Mutating an antibody Fv against a bacterial cytoplasmic protein

The target is a cytoplasmic protein from bacteria, possibly a single domain of it.

Target sequence: MKNVVLFAFRGDSMCFIHVLLYGIELSESGINIRVVLEGESTKLIPELYNENSPLYNLAQKAIKLNLFEGVCKACSTMMGTIEEAKKRNLNILSDMSGHAGMARFINNGFEVITF

Starting Fv, heavy chain (HC) and light chain (LC): VH: QVQLVQSGAEVKKPGSSVKVSCKASGGSISRLMVSWVRQAPGQGLEWMGWILQAFDLINYAQKFQGRVIITADESSNTAYMELNSLKSEDTAVYYCAKIYNNLYIPGSGSSTLYIDIWGQGTMVTVSS VL: DIVLTQTPLSLPVSLGDQASISCRSSQSLLLSNGDNALHWYLQKPGQSPKLLIYKASDRYSGVPDRFSGSGSGTDFTLKISRVEAEDLGVYFCSQLQLLVPVTFGAGTKLELK

Co-folded model of the target and the binder:
Amino acid sequence: MKNVVLFAFRGDSMCFIHVLLYGIELSESGINIRVVLEGESTKLIPELYNENSPLYNLAQKAIKLNLFEGVCKACSTMMGTIEEAKKRNLNILSDMSGHAGMARFINNGFEVITF
Amino acid sequence: QVQLVQSGAEVKKPGSSVKVSCKASGGSISRLMVSWVRQAPGQGLEWMGWILQAFDLINYAQKFQGRVIITADESSNTAYMELNSLKSEDTAVYYCAKIYNNLYIPGSGSSTLYIDIWGQGTMVTVSS
Amino acid sequence: DIVLTQTPLSLPVSLGDQASISCRSSQSLLLSNGDNALHWYLQKPGQSPKLLIYKASDRYSGVPDRFSGSGSGTDFTLKISRVEAEDLGVYFCSQLQLLVPVTFGAGTKLELK
């Protein structure tokens, strides 16, 4: 089985929609796929759980597939979304100087794709 | 060029439901971003919601959340708007409309959206 | 919700006049890509609205060059250099963004004196 992790850095909602689409597509194709929220994408955390958001249905599908590995502690703190992430029981990642690191994925045979 | 043709006028009683259809030609309904907008007699335009089925994206105006259901059927190439628990103030012309978008361009950063094509409208009258 | 305030609500004109319609937004409509998410529509009596101007200043296909749009951020203007009979009707501004509820201005009725 191939192992892939998507690191979402950009907060552009159109770009993030494609992160979700690729995550779902790869998961349904039998690939071990994980998604990490980094940078400005952490501002979108509340949208994932907002039933009035146009992103909601797609985000909830990704959640049901357990795609989210976690979110960057430093970035979500800066974007003001860390408490929403904790409330929703998202993993808070800080293994690289308070940020979500890539090394543990690479060391475990994951291909890393950045958005 | 995409065209949108809507179902005919309807007269409904309060408490009932209406389902307006919007048939597309010149494009697949599942790839079109379709919005519903209504206009009460002598009034302005009121957005109800939109759907982009291919991306599993849907958005409802807060006012209509829980009363409106927007769907698209790829086999008939038709979008639908169903409004439940009708009241006299729901008397309006209901439009379907196509939203131009570039969501198919990954990583563009562009999110420019605008309505470019409107259906002819469907008059729904709610009276006892 | 983003509120769009149009002025005037009624604009009486003579044919050949210049007309100017204002739309003011409660929040900036300037997107990160430099586009303004503000669009102008004309609705003639008994007809559906039709797109005139998108992204504040771009004329839609088939729209005469007597129509022009300007502005950025919160203040936008639609101008008609010489009003013709076919220009009569109600003009709406609208904003449309992916994560924001779609809203319209109340409309400006362009009518003969």
């Amino acid at each position: 089985m191939k192992n892939v992790v998507l690191f979402a850095f950009r907060g552009d909602s159109m770009c993030f929609i494609h992160v979700l689409l690729y995550g779902i597509e790869l998961s349904e194709s039998g690939i071990n796929i994980r998604v990490v929220l980094e940078g400005e994408s952490t501002k979108l955390i509340p949208e994932l759980y907002n039933e009035n958001s146009p992103l909601y249905n797609l985000a909830q599908k990704a959640i049901k597939l357990n795609l989210f590995e976690g979110v960057c502690k430093a970035c979500s703190t800066m974007m003001g979304t860390i408490e929403e992430a904790k409330k929703r029981n998202l993993n808070i990642l800080s293994d690289m100087s308070g940020h979500a690191g890539m090394a543990r994925f690479i060391n475990n045979g994951f291909e890393v794709i950045t958005f | 060029q995409v065209q949108l043709v809507q179902s005919g006028a309807e007269v409904k009683k309060p408490g009932s439901s209406v389902k307006v259809s919007c048939k597309a030609s010149g494009g697949s309904i599942s790839r079109l971003m379709v919005s519903w907008v209504r206009q009460a007699p002598g009034q302005g335009l009121e957005w109800m919601g939109w759907i982009l089925q291919a991306f599993d994206l849907i958005n409802y105006a807060q006012k209509f959340q829980g009363r409106v259901i927007i769907t698209a059927d790829e086999s008939s190439n038709t979008a639908y708007m169903e409004l439940n628990s009708l009241k006299s103030e729901d008397t309006a012309v209901y439009y379907c409309a196509k939203i131009y978008n570039n969501l198919y361009i990954p990583g563009s950063g562009s999110s420019t959206l605008y309505i470019d094509i409107w259906g002819q409208g469907t008059m729904v009258t709610v009276s006892s | 919700d983003i509120v769009l305030t149009q002025t005037p609500l009624s604009l009486p004109v003579s044919l050949g006049d210049q007309a100017s319609i204002s739309c003011r937004s409660s929040q900036s409509l300037l997107l990160s890509n430099g586009d303004n998410a503000l669009h102008w529509y004309l609705q003639k009596p008994g007809q559906s609205p039709k797109l005139l101007i998108y992204k504040a200043s771009d004329r839609y296909s088939g729209v005469p060059d007597r129509f022009s749009g300007s502005g950025s951020g919160t203040d936008f203007t639609l101008k008609i250099s010489r009003v013709e009979a076919e220009d009569l009707g109600v003009y709406f501004c609208s904003q449309l963004q992916l994560l924001v509820p779609v809203t319209f201005g109340a409309g400006t009725k362009l009518e003969l004196k």

The target's site is largely helical, taking in S13 to Y22, L44, E47, L55, N57 and L58, with loop residues such as D12, N52 and P54 and the strand residue F115. Numbering runs sequentially along each chain, including the antibody's. Every structure here is computed, and every verdict on binding comes from a prediction about the interface, with nothing measured. Each mutant is compared with the parent sequence, the best design so far.

The starting Fv has no reliable pose, so its residues have no assignable contacts. We begin with HC S111F in CDR-H3 and LC L99W in CDR-L3. The mutant scores below the parent sequence. It also lacks a dependable pose, leaving no contacts to explain why.

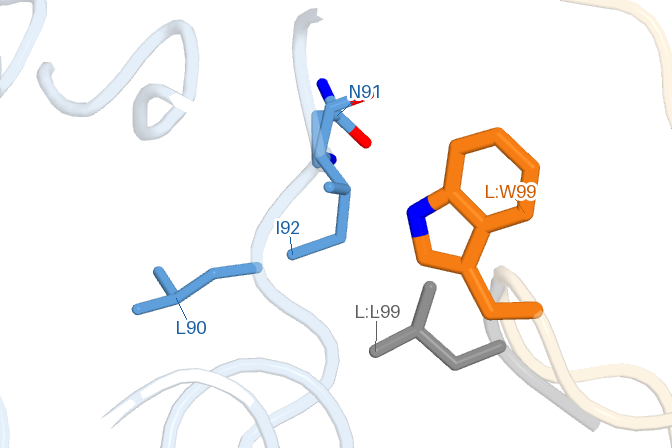
LC L99W near target L90, N91 and I92, with the old binder laid onto the new pose; old side chains are gray, new ones orange and target residues blue. Here and below, any dashes link polar atoms that lie close in one sampled model; the text follows the consensus of the predictions, so the two can differ.

HC D56N removes a charge from CDR-H2, while LC L98S and L99Q make neighboring CDR-L3 leucines polar. This combination is predicted to bind worse, and its placement stays uncertain.

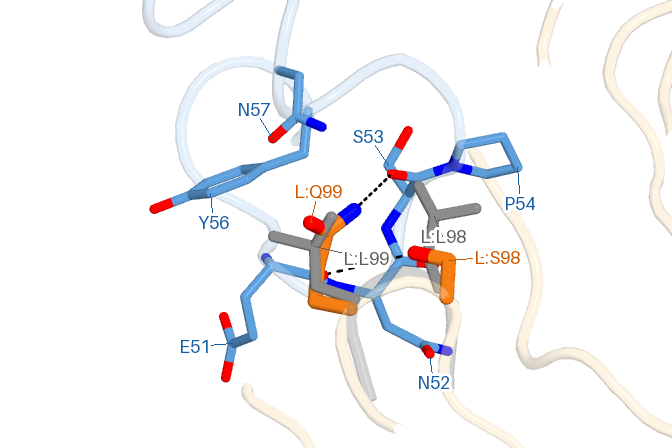
LC L98S and L99Q near target N52, P54 and N57, with the old binder laid onto the new pose.

LC L98S is next paired with LC L99D, putting a hydroxyl and a carboxylate in place of the same leucines. The modelled interface deteriorates, again with no trustworthy pose to interpret.

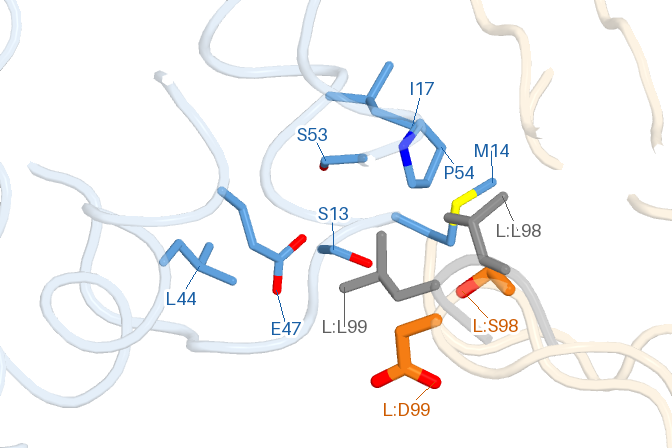
LC L98S and L99D near target S13, M14, E47 and P54.

In CDR-H2, HC F55W enlarges a ring, L57G deletes a side chain and I58V shortens one. The result is expected to be a weaker binder. Its position is unresolved, and the starting sequence remains the parent.

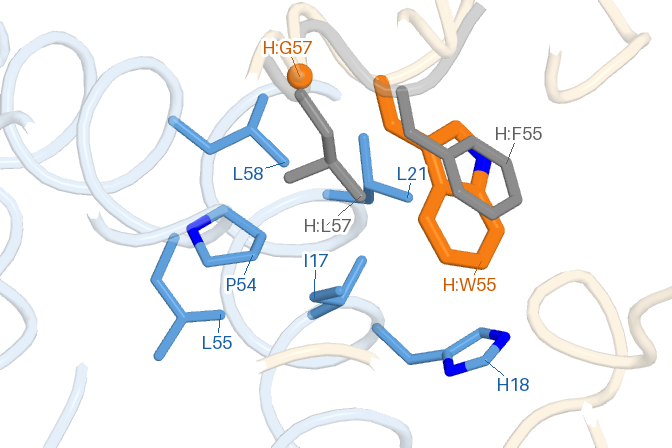
HC F55W and L57G near target I17, H18, L21 and L58.

HC N59M in CDR-H2, HC G109R in CDR-H3 and LC L98F in CDR-L3 all change residues with no known contacts. The modelled interface improves greatly, and this becomes the parent sequence. There is now a credible pose: LC F98 lies against target S13, M14, I17, P54 and L55, HC M59 rests on target P54, and HC R109 makes no consistent contact. The phenyl ring probably fills a largely hydrophobic patch, with the methionine covering its edge, though no mutation is tested alone.

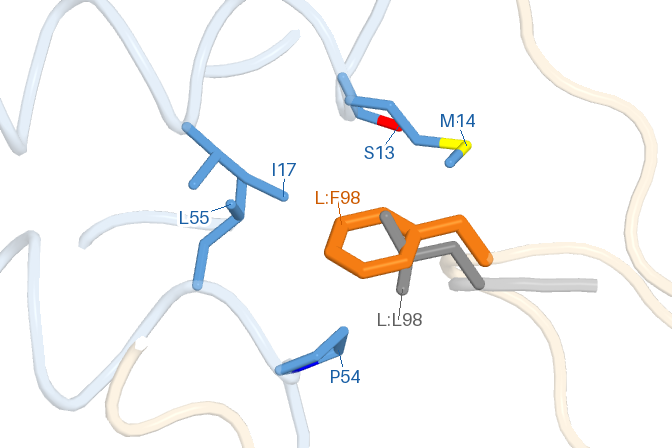
LC L98F with target S13, M14, I17, P54 and L55.

HC Y104N and G107F alter CDR-H3 residues that have no persistent contact with the target. This mutant is predicted to bind better, and both mutations are kept. HC F107 reaches target Y22 and F115, and the neighboring HC P106 now meets target H18 and Y22, while HC N104 remains unengaged. Packing among aromatic rings is a plausible source of the gain, although the loop may also be reshaped.

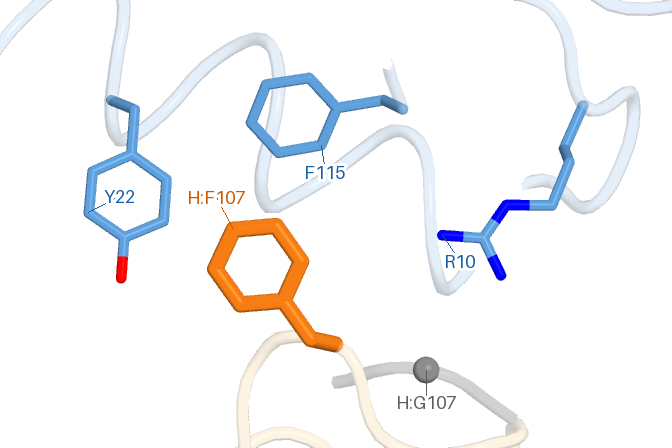
HC G107F with target R10, Y22 and F115.

Next come HC W50F, S110N and L113P. In the parent, HC W50 covers target P54, HC S110 hydrogen-bonds to target D12, and HC S110 and L113 both touch target M14. The mutant scores far below the parent sequence and has no reliable pose. A smaller ring may cover P54 less well, and proline may distort CDR-H3, but these effects cannot be separated.

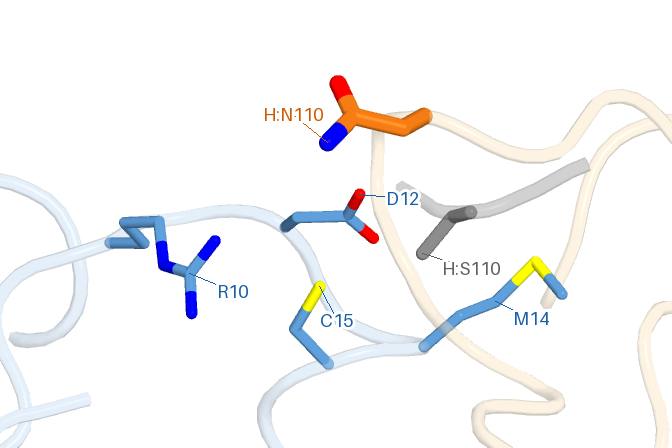
HC S110N laid onto the earlier pose, near target D12, M14 and C15.

HC L57I changes a leucine lying against target I17 and L58. HC L103H changes one that packs against target M14 and I17 and hydrogen-bonds through its backbone to target H18. Predicted binding is much worse, and the pose becomes uncertain. Histidine is more polar and isoleucine branches nearer the backbone, so these surfaces may favor leucine's particular shape and hydrophobicity.

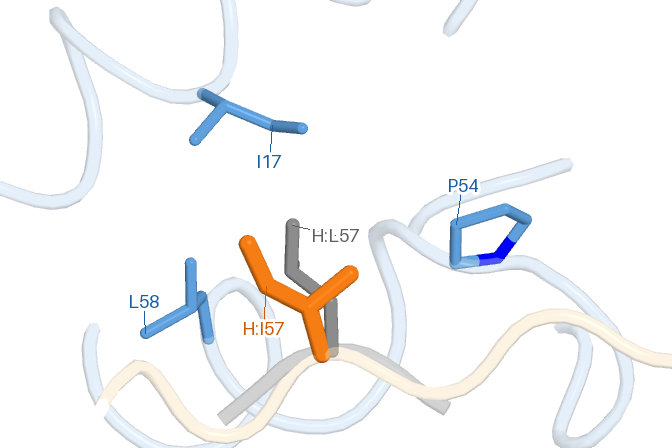
HC L57I with target I17, P54 and L58.

HC F55P, L57K and S110L replace the ring on target L21, the leucine on target I17 and L58, and the serine bonded to target D12. The modelled interface deteriorates sharply, leaving no dependable placement. Proline could strain CDR-H2, lysine brings charge to a nonpolar surface, and leucine's side chain cannot hydrogen-bond; any of these might contribute.

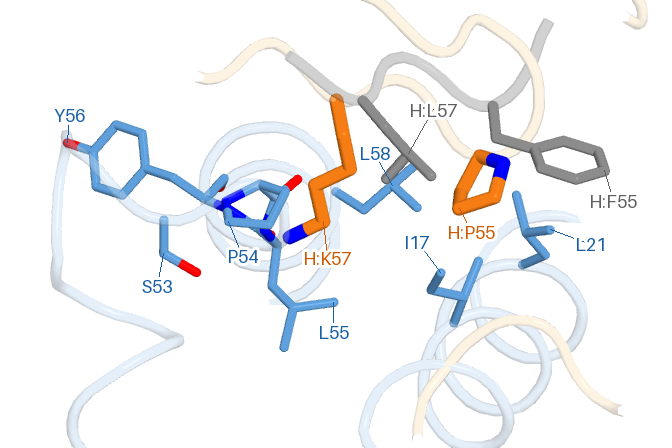
HC F55P and L57K laid onto the earlier pose, near target I17, L21 and L58.

HC L57D changes the same contact with target I17 and L58, alongside LC L99F, whose leucine sits against target S13, E47, P54 and L55. We expect a much weaker binder from this pair. The model cannot place it with confidence. Burying a carboxylate against hydrocarbon is probably costly, though the larger LC side chain may share the blame.

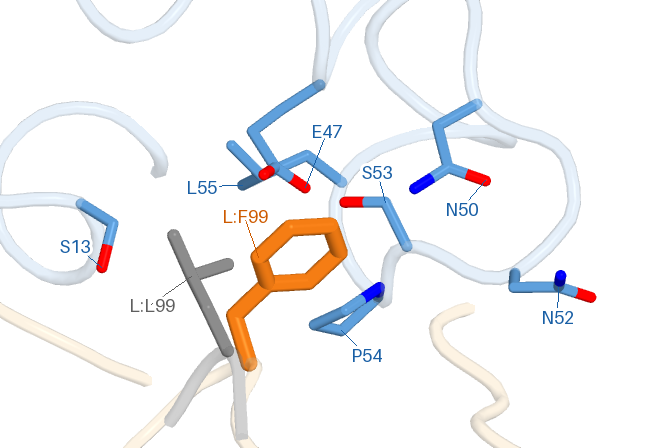
LC L99F laid onto the earlier pose, near target S13, E47, P54 and L55.

HC L103V shortens the side chain on target M14 and I17, and HC F107L removes the ring on target Y22 and F115. This mutant is predicted to bind far worse, with no settled pose. Both replacements are hydrophobic, which suggests that reach and shape matter at one or both positions.

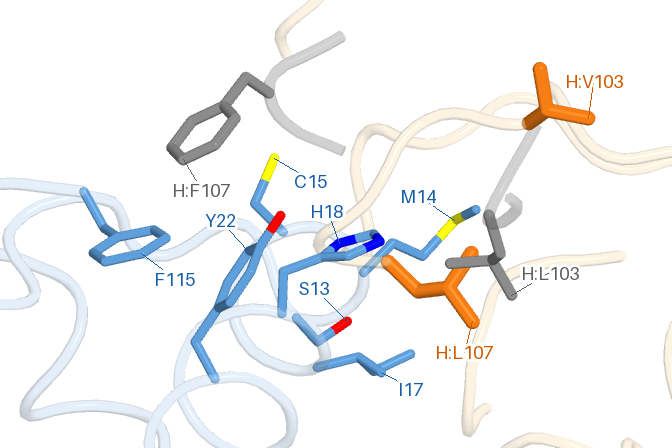
HC L103V and F107L laid onto the earlier pose, near target M14, I17, Y22 and F115.

HC D56Y replaces an aspartate that touches and hydrogen-bonds to target N57, while HC L103F enlarges the leucine on target M14 and I17. The pair scores far below the parent sequence. Its pose is unreliable, perhaps because the N57 bond is disturbed or a rigid ring fits poorly where leucine sat.

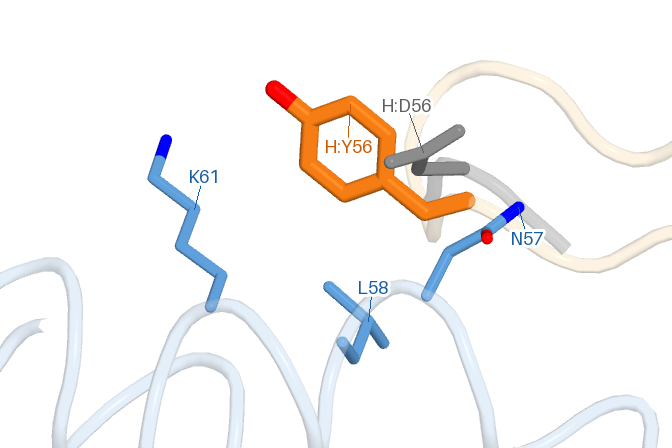
HC D56Y with target N57, L58 and K61.

HC S110D and S111N arrive with LC N33D in CDR-L1. HC S110 bonds to target D12 and touches target M14, HC S111 only grazes M14, and LC N33 has no steady contact. The modelled interface improves, and all three mutations pass into the parent sequence. HC N111 takes over the D12 hydrogen bond and the M14 packing, while neither new aspartate holds a contact. HC F107 gains target C15, and HC P106 leaves target Y22. Asparagine may be better placed to donate to D12, though the loop's rearrangement or the added charges could also matter.

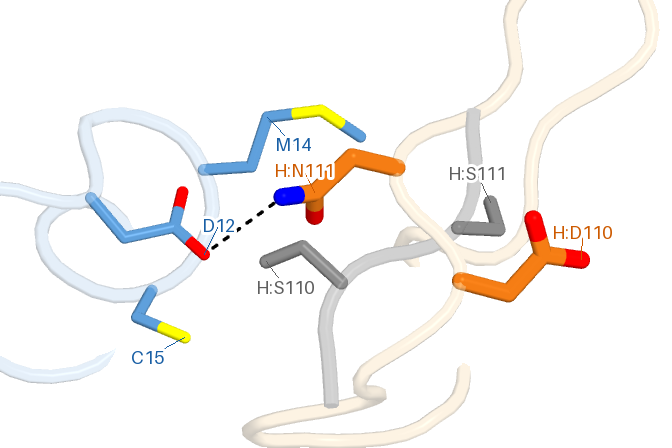
HC S110D and S111N with target D12, M14 and C15.

HC M59F and L103S are combined with LC L99F. The old residues rest, respectively, on target P54, on target M14, I17 and H18, and on target S13, E47, P54 and L55. The mutant is expected to be a far weaker binder. HC F59 adds target N52, LC F99 adds target L44 and HC F55 gains target I17, but HC S103 keeps only target M14. The hydrogen bonds to target D12, H18 and N57 disappear. Extra packing apparently fails to offset these losses.

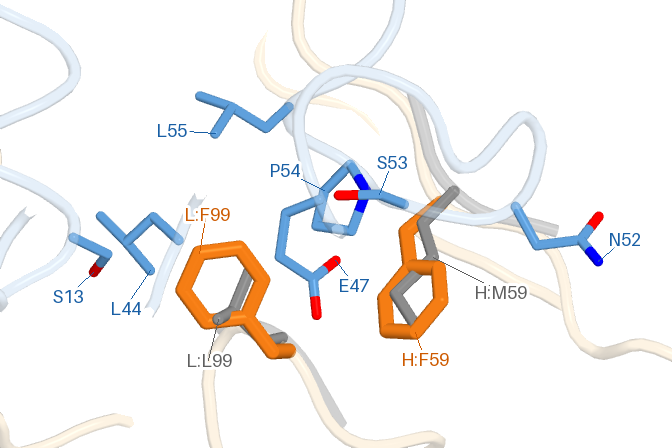
HC M59F and LC L99F with target L44, E47, N52 and P54.

HC W50Y, D56H and I105Q change the ring on target P54, the partner of target N57 and an isoleucine that brushes target H18. The modelled interface deteriorates badly, and no convincing pose remains. Reduced cover over P54 and a disturbed N57 bond are possible causes, neither of them isolated here.

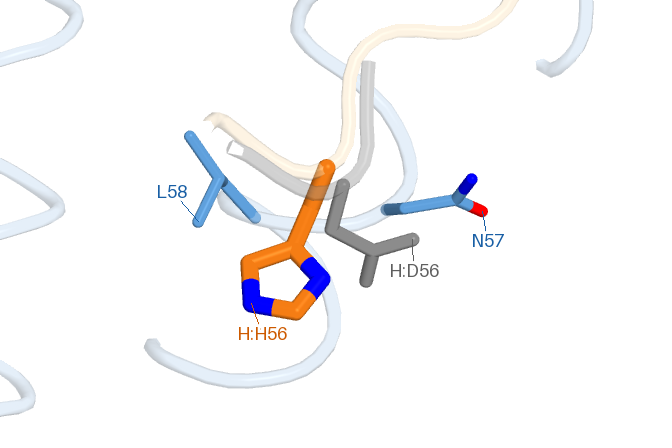
HC D56H with target N57 and L58.

HC F55I changes the ring on target L21, while LC F98G and L99Q replace the pair covering target S13, M14, I17, E47, P54 and L55. Binding is predicted to be much worse. HC I55 still meets target L21, but LC G98 only skims target M14 and P54, and LC Q99 retains just target S13. HC P106 regains target Y22, while HC F107 loses target C15 and HC N111 loses target D12 and M14. Stripping the hydrophobic side chains from CDR-L3 probably loosens the neighboring CDR-H3 too.

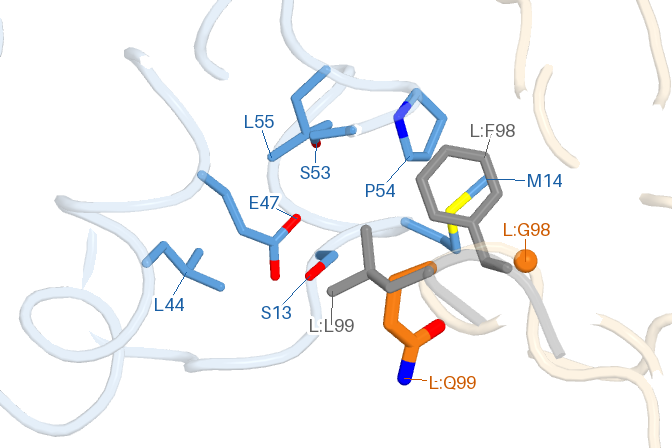
LC F98G and L99Q with target S13, M14, P54 and L55.

HC D56F and M59V, with LC L99S, alter the partner of target N57, the methionine on target P54 and the leucine on target S13, E47, P54 and L55. This mutant scores far below the parent sequence. LC S99 hydrogen-bonds to target S13 and E47 but leaves L55. HC V59 keeps target P54, HC F55 gains target H18, and HC F56 merely brushes target N57 and L58. HC L57 loses target L58, HC L103 loses target I17, and the bond from HC N111 to target D12 breaks. The new polar contacts seem a poor exchange for the lost packing and bonds.

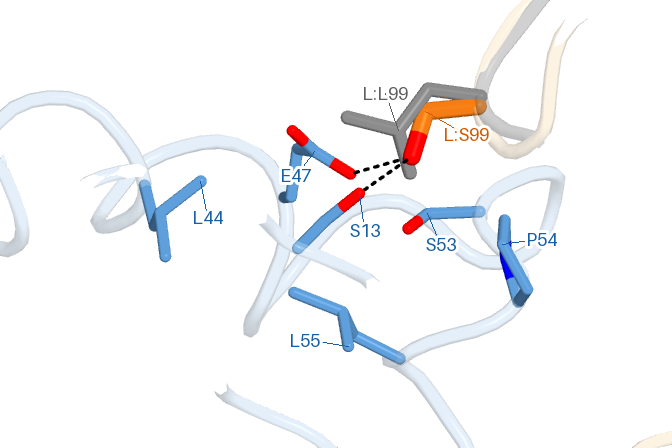
LC L99S with target S13, E47, P54 and L55.

The best design overall carries HC N59M, Y104N, G107F, G109R, S110D and S111N, with LC N33D and L98F. It has a confidently modelled interface and is predicted to bind far better than the starting Fv.

Final sequence: VH: QVQLVQSGAEVKKPGSSVKVSCKASGGSISRLMVSWVRQAPGQGLEWMGWILQAFDLIMYAQKFQGRVIITADESSNTAYMELNSLKSEDTAVYYCAKIYNNLNIPFSRDNTLYIDIWGQGTMVTVSS VL: DIVLTQTPLSLPVSLGDQASISCRSSQSLLLSDGDNALHWYLQKPGQSPKLLIYKASDRYSGVPDRFSGSGSGTDFTLKISRVEAEDLGVYFCSQLQFLVPVTFGAGTKLELK

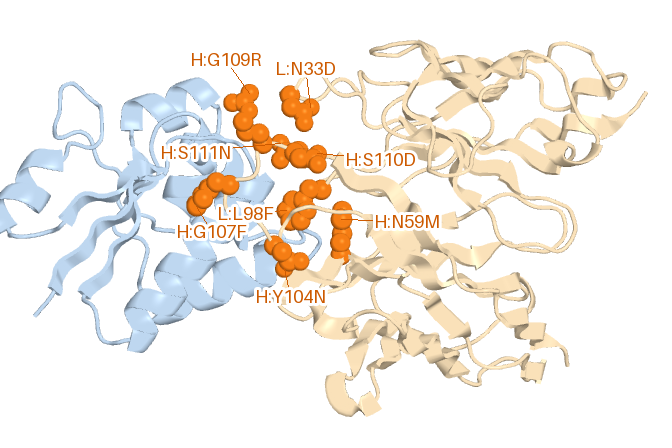
The final complex, with the target pale blue, the binder pale orange and side chains that differ from the start as orange spheres.

The predictions favor well-fitted hydrophobic cover over target M14, I17, P54 and L55, supplied by phenylalanine at LC 98 and leucines at LC 99, HC 103 and HC 113, with HC W50 and M59 on P54. Around this core they favor HC F55 on target L21, HC L57 on target L58, HC P106 on target H18, and an aromatic HC 107 against target C15, H18, Y22 and F115. The favored hydrogen bonds link HC D56 to target N57, HC N111 to target D12 and the HC L103 backbone to target H18.

Since the mutations always come in groups, preferences at single positions remain inferences. With that caution, the predictions argue against charge at HC 57, rings at HC 56, small or polar side chains at LC 98 and 99, and new prolines at HC 55 or 113. Every mutant replacing HC L57 or L103 scores below its parent, even with another hydrophobic residue, so this target appears to want the right shape as well as the right chemistry.